Interviewer: How does a small helical protein grip a strand surface where hydrophobic side chains lie among charges of both signs? That is the problem posed by this site on a cyanovirin-N domain-containing protein from Aspergillus.

The target sequence is: MALHKTCEHLQIIRRIDTTDLVADARNSSGRRIPNKIRLDDHIGAKDGRLVWGGQNFTHSAGQVFLEQTEHGAIMCAEMNKDGGSANRQELNLSDKIVNFDGQLRVV

The starting 68-residue minibinder is: MSKEERLEAGLAYLESVVGSLKTPEQRQLYRQASFHYKFIDFRGEEASEEDFEDAEEVLEQLKAVLRQ

Predicted structure:
Amino acid sequence: MALHKTCEHLQIIRRIDTTDLVADARNSSGRRIPNKIRLDDHIGAKDGRLVWGGQNFTHSAGQVFLEQTEHGAIMCAEMNKDGGSANRQELNLSDKIVNFDGQLRVV
Amino acid sequence: MSKEERLEAGLAYLESVVGSLKTPEQRQLYRQASFHYKFIDFRGEEASEEDFEDAEEVLEQLKAVLRQ
């Protein structure tokens, strides 16, 4: 089931050096199950770009926020590069995070 | 404090401040903290020390902005 179409209260919670995705994910019986994914376990930063399969992207990120669209839940982040310049990066979390019967998993 | 006492303290604080939320920032932090404590309550004995630290950090941020 699609992340952005089957979750309520989908949001990012940023701390100093970690970022979590949280949501109430709908299961097959219609119940809403609370879920928390540490995004830093699955997303990294490489040369100022967000990459799936990496780690600890938050260490290189300024502002991080979520944009919910018909195409997905888009994580937007200001990523730091060598030399101190920042650049905006976007990653569609719906591309890799899927709702399996009320349990969010990174595929 | 025990995990049960930490959960109860967090929920009690949130209940005490819900009527005092005035700014979008305060409301956002309240929603974030509320989610963390709901998640902890759902996990029961499976809730980890990290789950509590996550919740308590957001709670302290909420306290800070409410004191301004």
């Amino acid at each position: 089931m699609a992340l952005h179409k089957t979750c309520e209260h989908l949001q990012i919670i940023r701390r100093i050096d970690t970022t979590d995705l949280v949501a109430d994910a709908r299961n097959s019986s219609g119940r809403r199950i609370p879920n928390k994914i540490r995004l830093d376990d699955h997303i990294g930063a490489k040369d100022g770009r967000l990459v799936w399969g990496g780690q600890n992207f938050t260490h290189s990120a300024g502002q991080v926020f979520l944009e919910q669209t018909e195409h997905g839940a888009i994580m937007c982040a200001e990523m730091n590069k060598d030399g101190g310049s920042a650049n905006r990066q976007e990653l569609n979390l719906s591309d890799k995070i899927v709702n399996f019967d009320g349990q969010l998993r990174v595929v | 404090m025990s995990k049960e006492e930490r959960l109860e303290a967090g929920l009690a604080y949130l209940e005490s401040v819900v009527g005092s939320l005035k700014t979008p920032e305060q409301r956002q932090l309240y929603r974030q903290a509320s989610f963390h404590y709901k998640f902890i309550d759902f996990r029961g004995e499976e809730a980890s020390e990290e789950d509590f630290e996550d919740a308590e950090e957001v709670l302290e941020q909420l306290k800070a902005v409410l004191r301004q």

Designer: All structures and binding effects here come from evaluating computer-modelled interfaces, not from measurement. The binder's helix 2 lays Q32, F35, H36, F39 and F42 across the target's strands, with K38 reaching target D24. Helix 3 presents acidic side chains to the target's R15, K36 and R38.

Interviewer: What happens with K38->N and D54->W in the binder?

Designer: The variant is far less likely to bind, by the model. In the baseline, K38 pairs with target D24, and D54 forms salt bridges with target R15, K36 and R38. Both charges vanish and a bulky ring enters a polar cluster, which may explain why no reliable pose emerges.

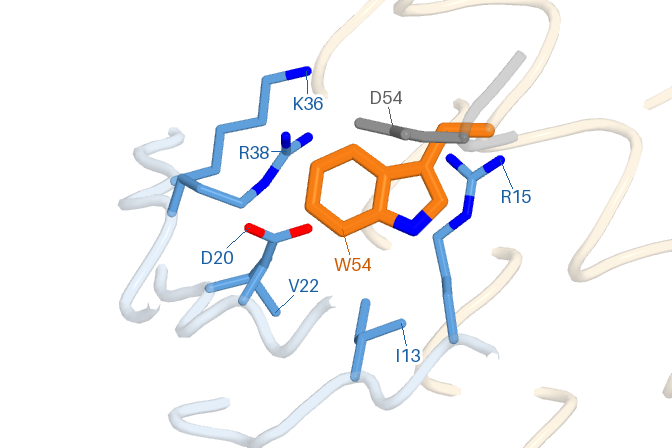
D54->W is shown near target R15, K36 and R38, with the old side chain gray, the new one orange and target residues blue. These views use one predicted model apiece and draw its polar contacts as dashes; the discussion ignores those that don't recur across predictions.

Interviewer: And E57->K, on helix 3?

Designer: That substitution is predicted to impair binding. E57 lies against target R15 and pairs with its charge, while lysine finds no lasting partner, probably because the arginine repels it.

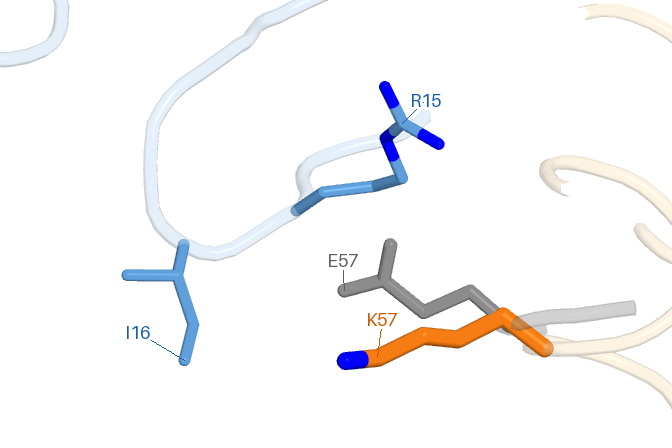
E57->K is shown with target R15 and I16.

Interviewer: How about K38->E, F39->I and D51->E together?

Designer: They are computed to be strongly unfavorable, and the binder's placement becomes uncertain. Glutamate at 38 would face target D24 with the same charge. Isoleucine removes the ring lying on target P34, N35 and K36, and E51 lengthens an acid already paired with that lysine. Any of these could contribute.

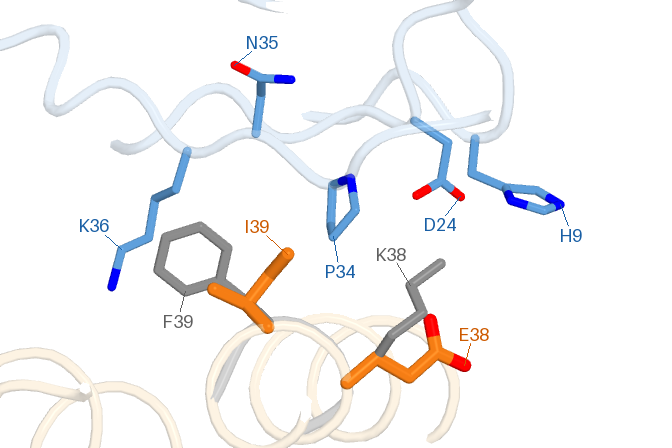
F39->I and K38->E, overlaid on the baseline pose, appear with target D24, P34, N35 and K36.

Interviewer: What does V18->A do in helix 1?

Designer: It is predicted to be neutral. Neither side chain keeps contact with the target, and the baseline retains valine.

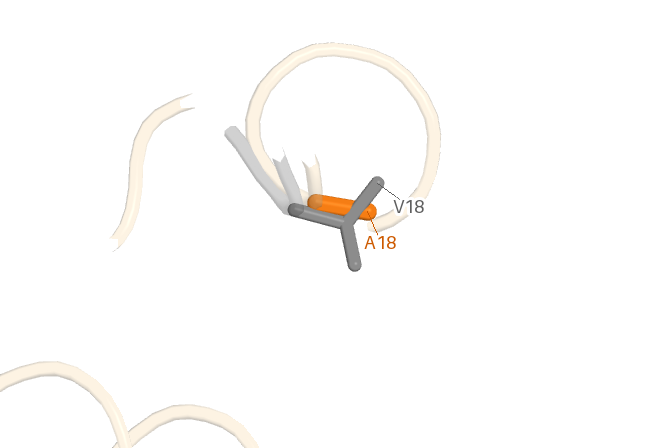
V18->A is shown, with no target residue close enough to draw.

Interviewer: What about Q32->R, on helix 2?

Designer: This variant underperforms badly in silico. Q32 hydrogen-bonds to the backbone of target I12 and rests against I13, whereas the arginine variant has no dependable pose. A strand backbone offers polar groups in fixed positions, so the length and geometry of glutamine's amide probably matter.

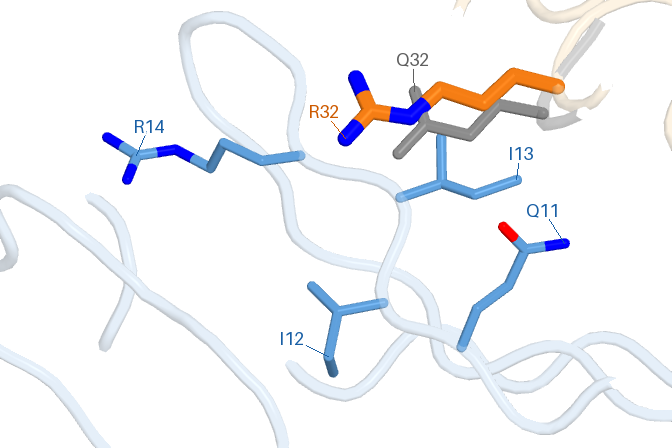
Q32->R is shown beside target Q11, I12, I13 and R14.

Interviewer: Take F42->L with E57->L.

Designer: The pair is predicted to be highly deleterious. F42 covers target I33 and P34, and E57 pairs with target R15. The leucines remove a flat ring and a charge at once, and without a trustworthy pose I cannot separate their effects.

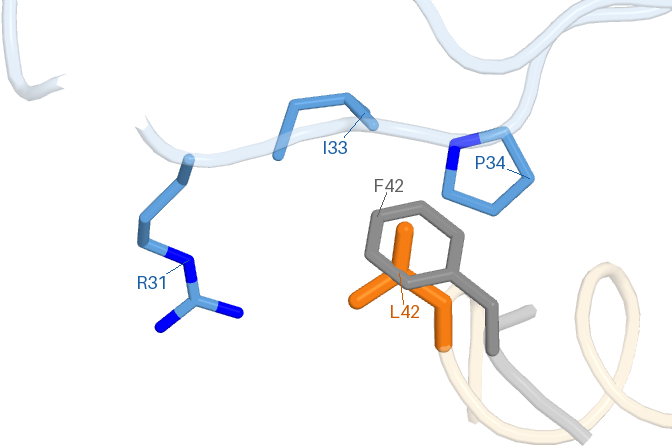
F42->L is shown near target R31, I33 and P34.

Interviewer: And K38->N, F42->N and D51->R?

Designer: Binding becomes much less likely, by the model, which finds no convincing arrangement. The asparagines give up the charge facing target D24 and the ring over I33 and P34. R51 would also put a positive charge against target K36, where aspartate makes a salt bridge.

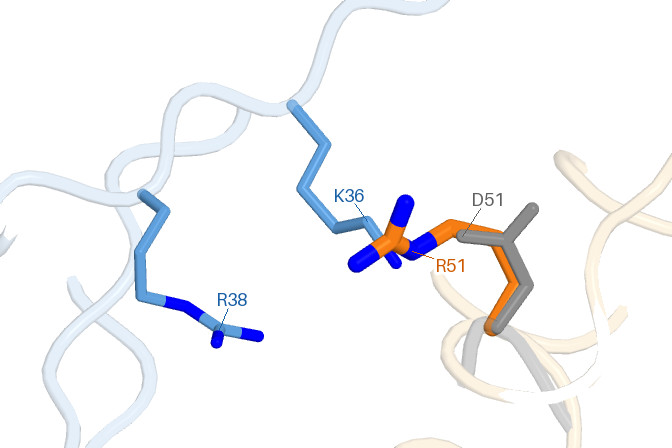
D51->R, overlaid on the baseline pose, appears with target K36 and R38.

Interviewer: How do F35->L, E50->D and E57->K fare?

Designer: They are predicted to impair binding severely, leaving the pose unresolved. F35 sits centrally on target V22, A23, P34 and N35, a patch leucine may cover poorly. The shorter D50 may fall short of target R38, and K57 is already unfavorable alone.

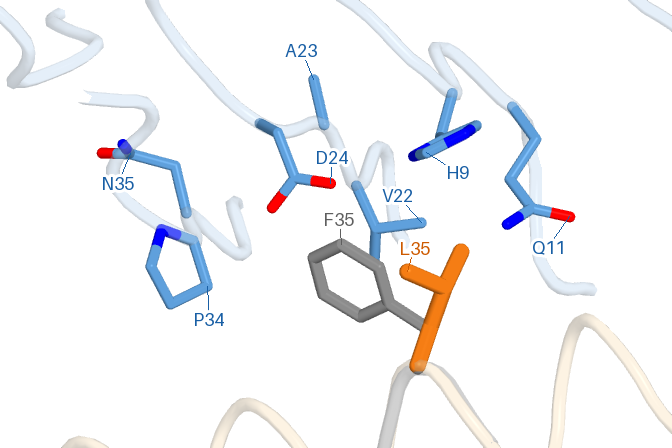
F35->L, overlaid on the baseline pose, appears with target V22, A23, P34 and N35.

Interviewer: What comes of F39->Q, D54->Y and E57->Y?

Designer: The computed result is very unfavorable, with no settled pose. The variant loses the ring over target P34, N35 and K36, along with both acids at target R15. That is a large change in chemistry, and it says little about any one substitution.

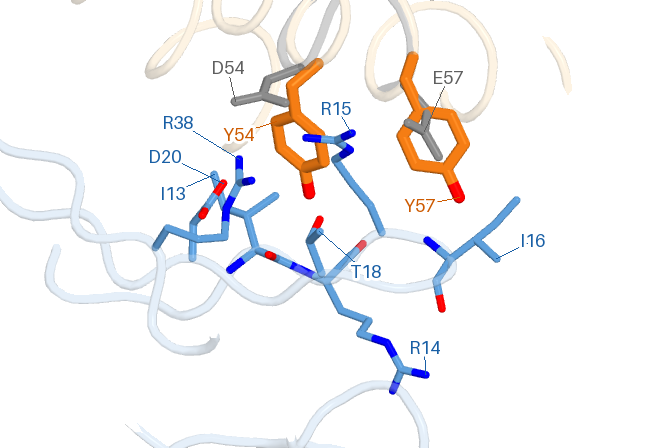
D54->Y and E57->Y, overlaid on the baseline pose, appear near target R15, I16, D20 and R38.

Interviewer: Suppose we make F35->Y, F39->Y and E57->R.

Designer: That underperforms by a wide margin in silico and yields no reliable complex. Both rings on the target's strands gain hydroxyls, which need room and hydrogen-bond partners. Meanwhile, R57 would replace attraction to target R15 with repulsion.

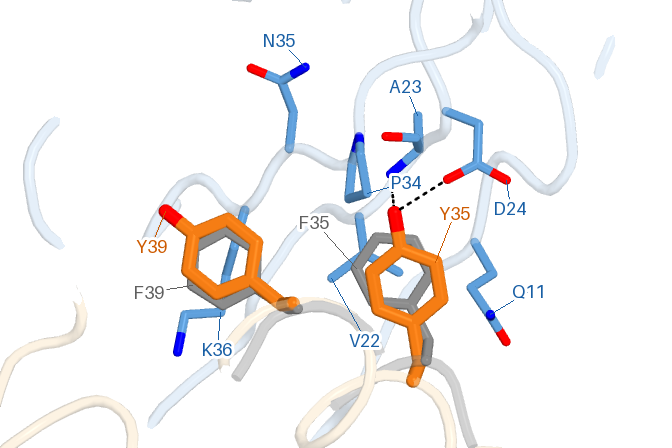
F35->Y and F39->Y are shown with target V22, A23, P34, N35 and K36.

Interviewer: And F35->Y with E50->P?

Designer: The prediction is strongly deleterious, and the pose is again uncertain. A hydroxyl may fit poorly where F35 meets target V22 and A23. However, proline both removes the salt bridge to target R38 and can disturb helix 3, so the tyrosine cannot be singled out.

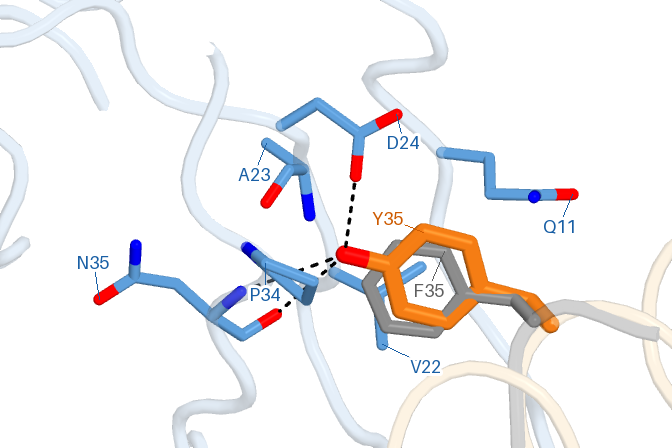
F35->Y is shown with target V22, A23, D24, P34 and N35.

Interviewer: What about E25->R, F39->Y and F42->Y, all on helix 2?

Designer: These are predicted to improve binding, and the variant becomes the baseline. Y39 still lies on target P34, N35 and K36, and Y42 on I33 and P34. Position 25 has no persistent target contact before or after. Both ring positions apparently accept a hydroxyl, but the unchanged contacts do not explain the gain.

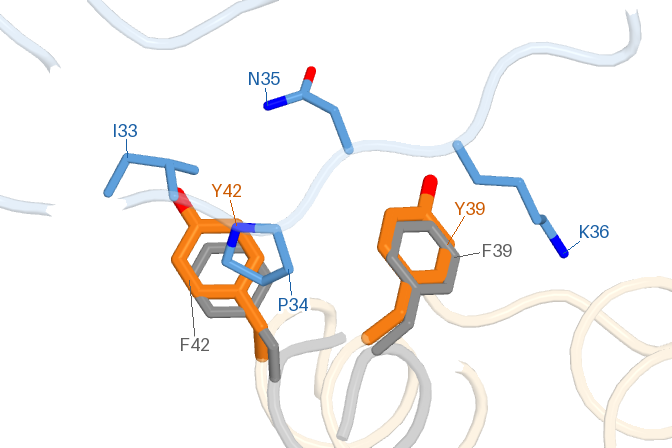
F39->Y and F42->Y are shown with target I33, P34, N35 and K36.

Interviewer: Does S16->A in helix 1 matter?

Designer: It makes essentially no difference in silico. Neither residue steadily engages the target, so serine stays.

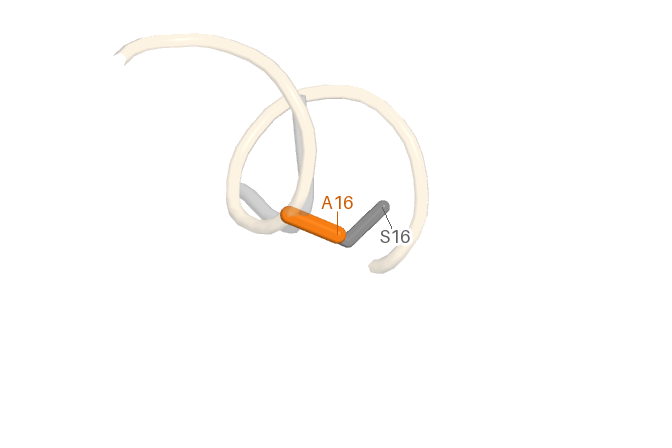
S16->A is shown, with no target residue near enough to include.

Interviewer: How about F35->H with Y42->L?

Designer: This variant is much less likely to bind, by the model, and cannot be placed with confidence. Histidine brings a smaller, polar ring to the patch around target V22 and A23, while leucine removes the ring over I33 and P34. Either could be costly.

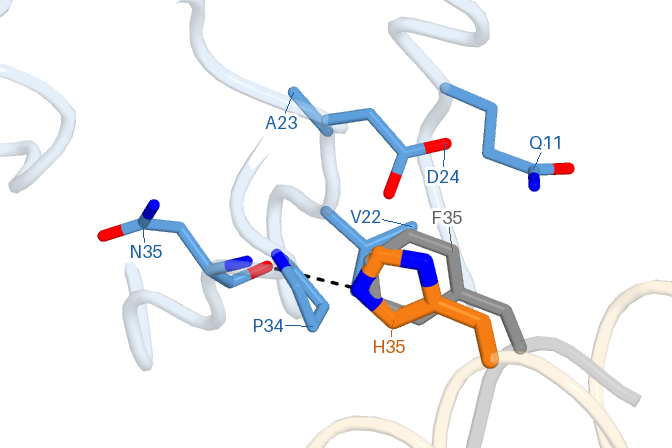
F35->H is shown with target V22, A23, P34 and N35.

Interviewer: What does E57->Y do by itself?

Designer: It is predicted to be highly beneficial, and it joins the baseline. The salt bridge to target R15 disappears, but tyrosine still lies against that arginine and now reaches I16 too. An aromatic face suits both arginine's flat guanidinium group and a hydrophobic neighbor, which plausibly outweighs the lost charge pair. The same substitution appears earlier with F39->Q and D54->Y, so an unfavorable combination can hide a useful change.

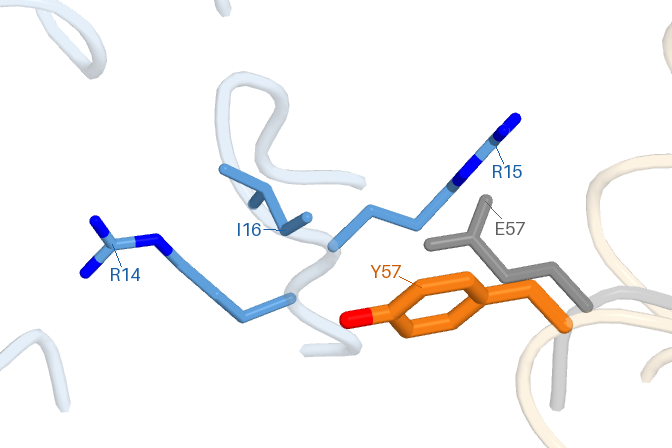
E57->Y is shown with target R14, R15 and I16.

Interviewer: And Y42->G with Y57->L?

Designer: Together they are computed to be very unfavorable, with no credible pose. Glycine leaves nothing to cover target I33 and P34 and may loosen helix 2. Leucine takes away the aromatic face against target R15 and I16.

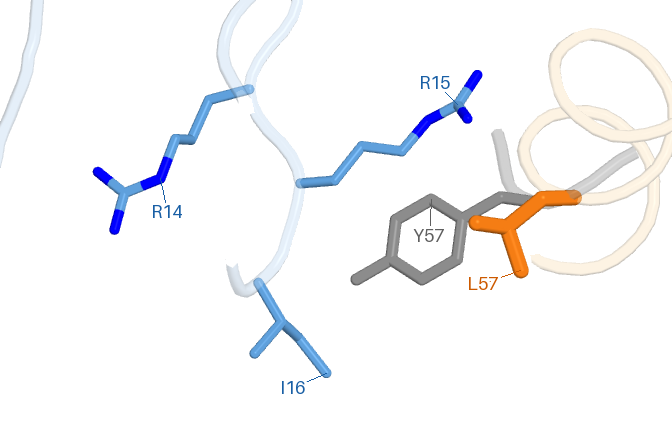
Y57->L is shown with target R14, R15 and I16.

Interviewer: What happens with Q32->Y, Y39->I and D51->E?

Designer: Predicted binding is greatly impaired, and the placement is unreliable. The variant loses the amide bonded to target I12's backbone and the ring over P34, N35 and K36, and it lengthens the acid facing K36. Since replacing Q32 with arginine is damaging alone, that position is a suspect, though it is not isolated here.

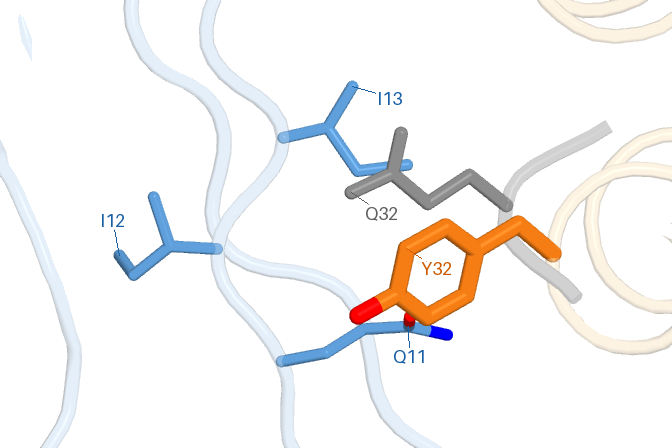
Q32->Y is shown with target Q11, I12 and I13.

Interviewer: Consider H36->L with Y42->H.

Designer: The variant outperforms the baseline in silico and replaces it. L36 rests on target I13, as histidine does, and may be a better hydrophobic match. H42 keeps a flat ring over target I33 and P34. Elsewhere, binder D54 regains packing against target R15, while F35 loses touch with N35. Neither substitution can take the credit alone.

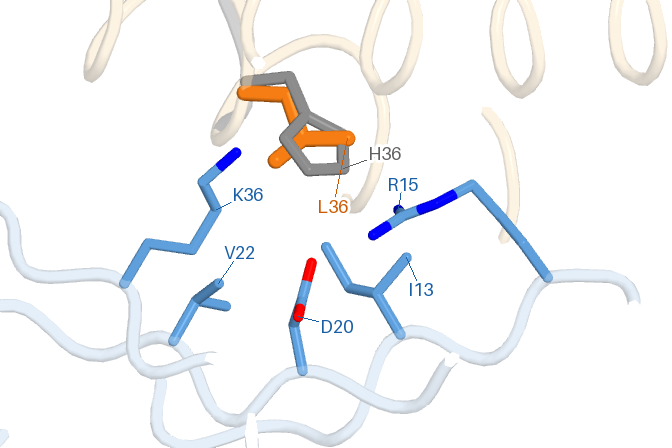
H36->L is shown near target I13, R15 and V22.

Interviewer: And Y39->F?

Designer: The predicted effect is neutral, so Y39 stays. Both rings contact target P34, N35 and K36, suggesting that the hydroxyl adds little in this setting.

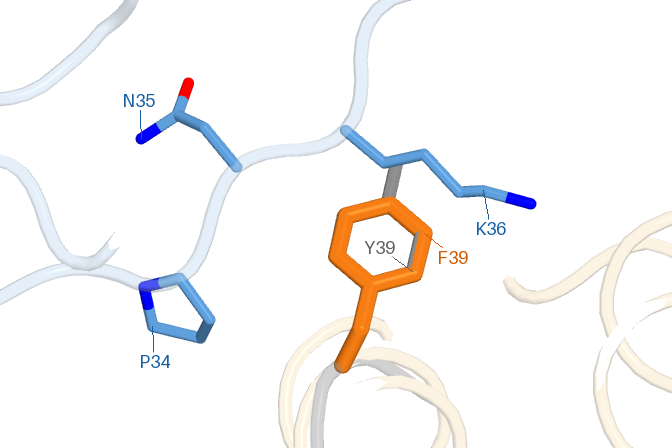
Y39->F is shown with target P34, N35 and K36.

Interviewer: Which design is best overall?

Designer: The one carrying E25->R, H36->L, F39->Y, F42->H and E57->Y. It has a confidently modelled interface and is far more likely to bind than the start, by the model.

Its sequence is: MSKEERLEAGLAYLESVVGSLKTPRQRQLYRQASFLYKYIDHRGEEASEEDFEDAEYVLEQLKAVLRQ

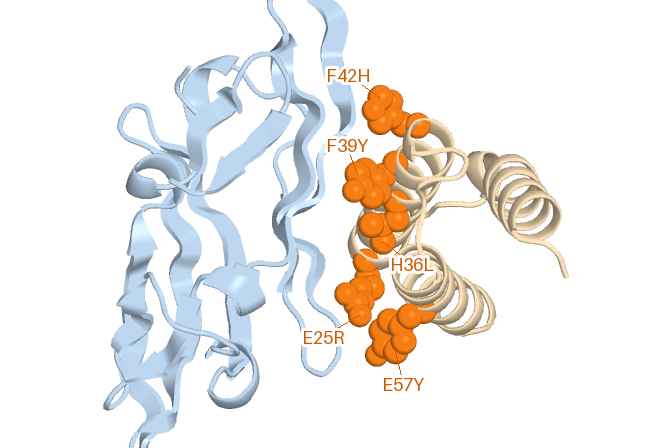
The final complex shows the target in pale blue and the binder in pale orange, with side chains that differ from the start as orange spheres.

Interviewer: So what does this target want from a binder?

Designer: The predictions favor rings along helix 2: phenylalanine at 35 over target V22, A23 and P34, phenylalanine or tyrosine at 39, and a ring such as histidine at 42 over I33 and P34. Leucine at 36 appears to suit target I13. The clearest single-position evidence supports glutamine at 32, for target I12's backbone, and tyrosine at 57, against target R15 and I16.

The favored designs also keep K38 opposite target D24, and E50, D51 and D54 facing the basic cluster of R15, K36 and R38, although those binder positions change only in combinations. The predictions argue against arginine at 32 and lysine at 57 and, less directly, against replacing the rings with non-aromatic side chains or removing those complementary charges.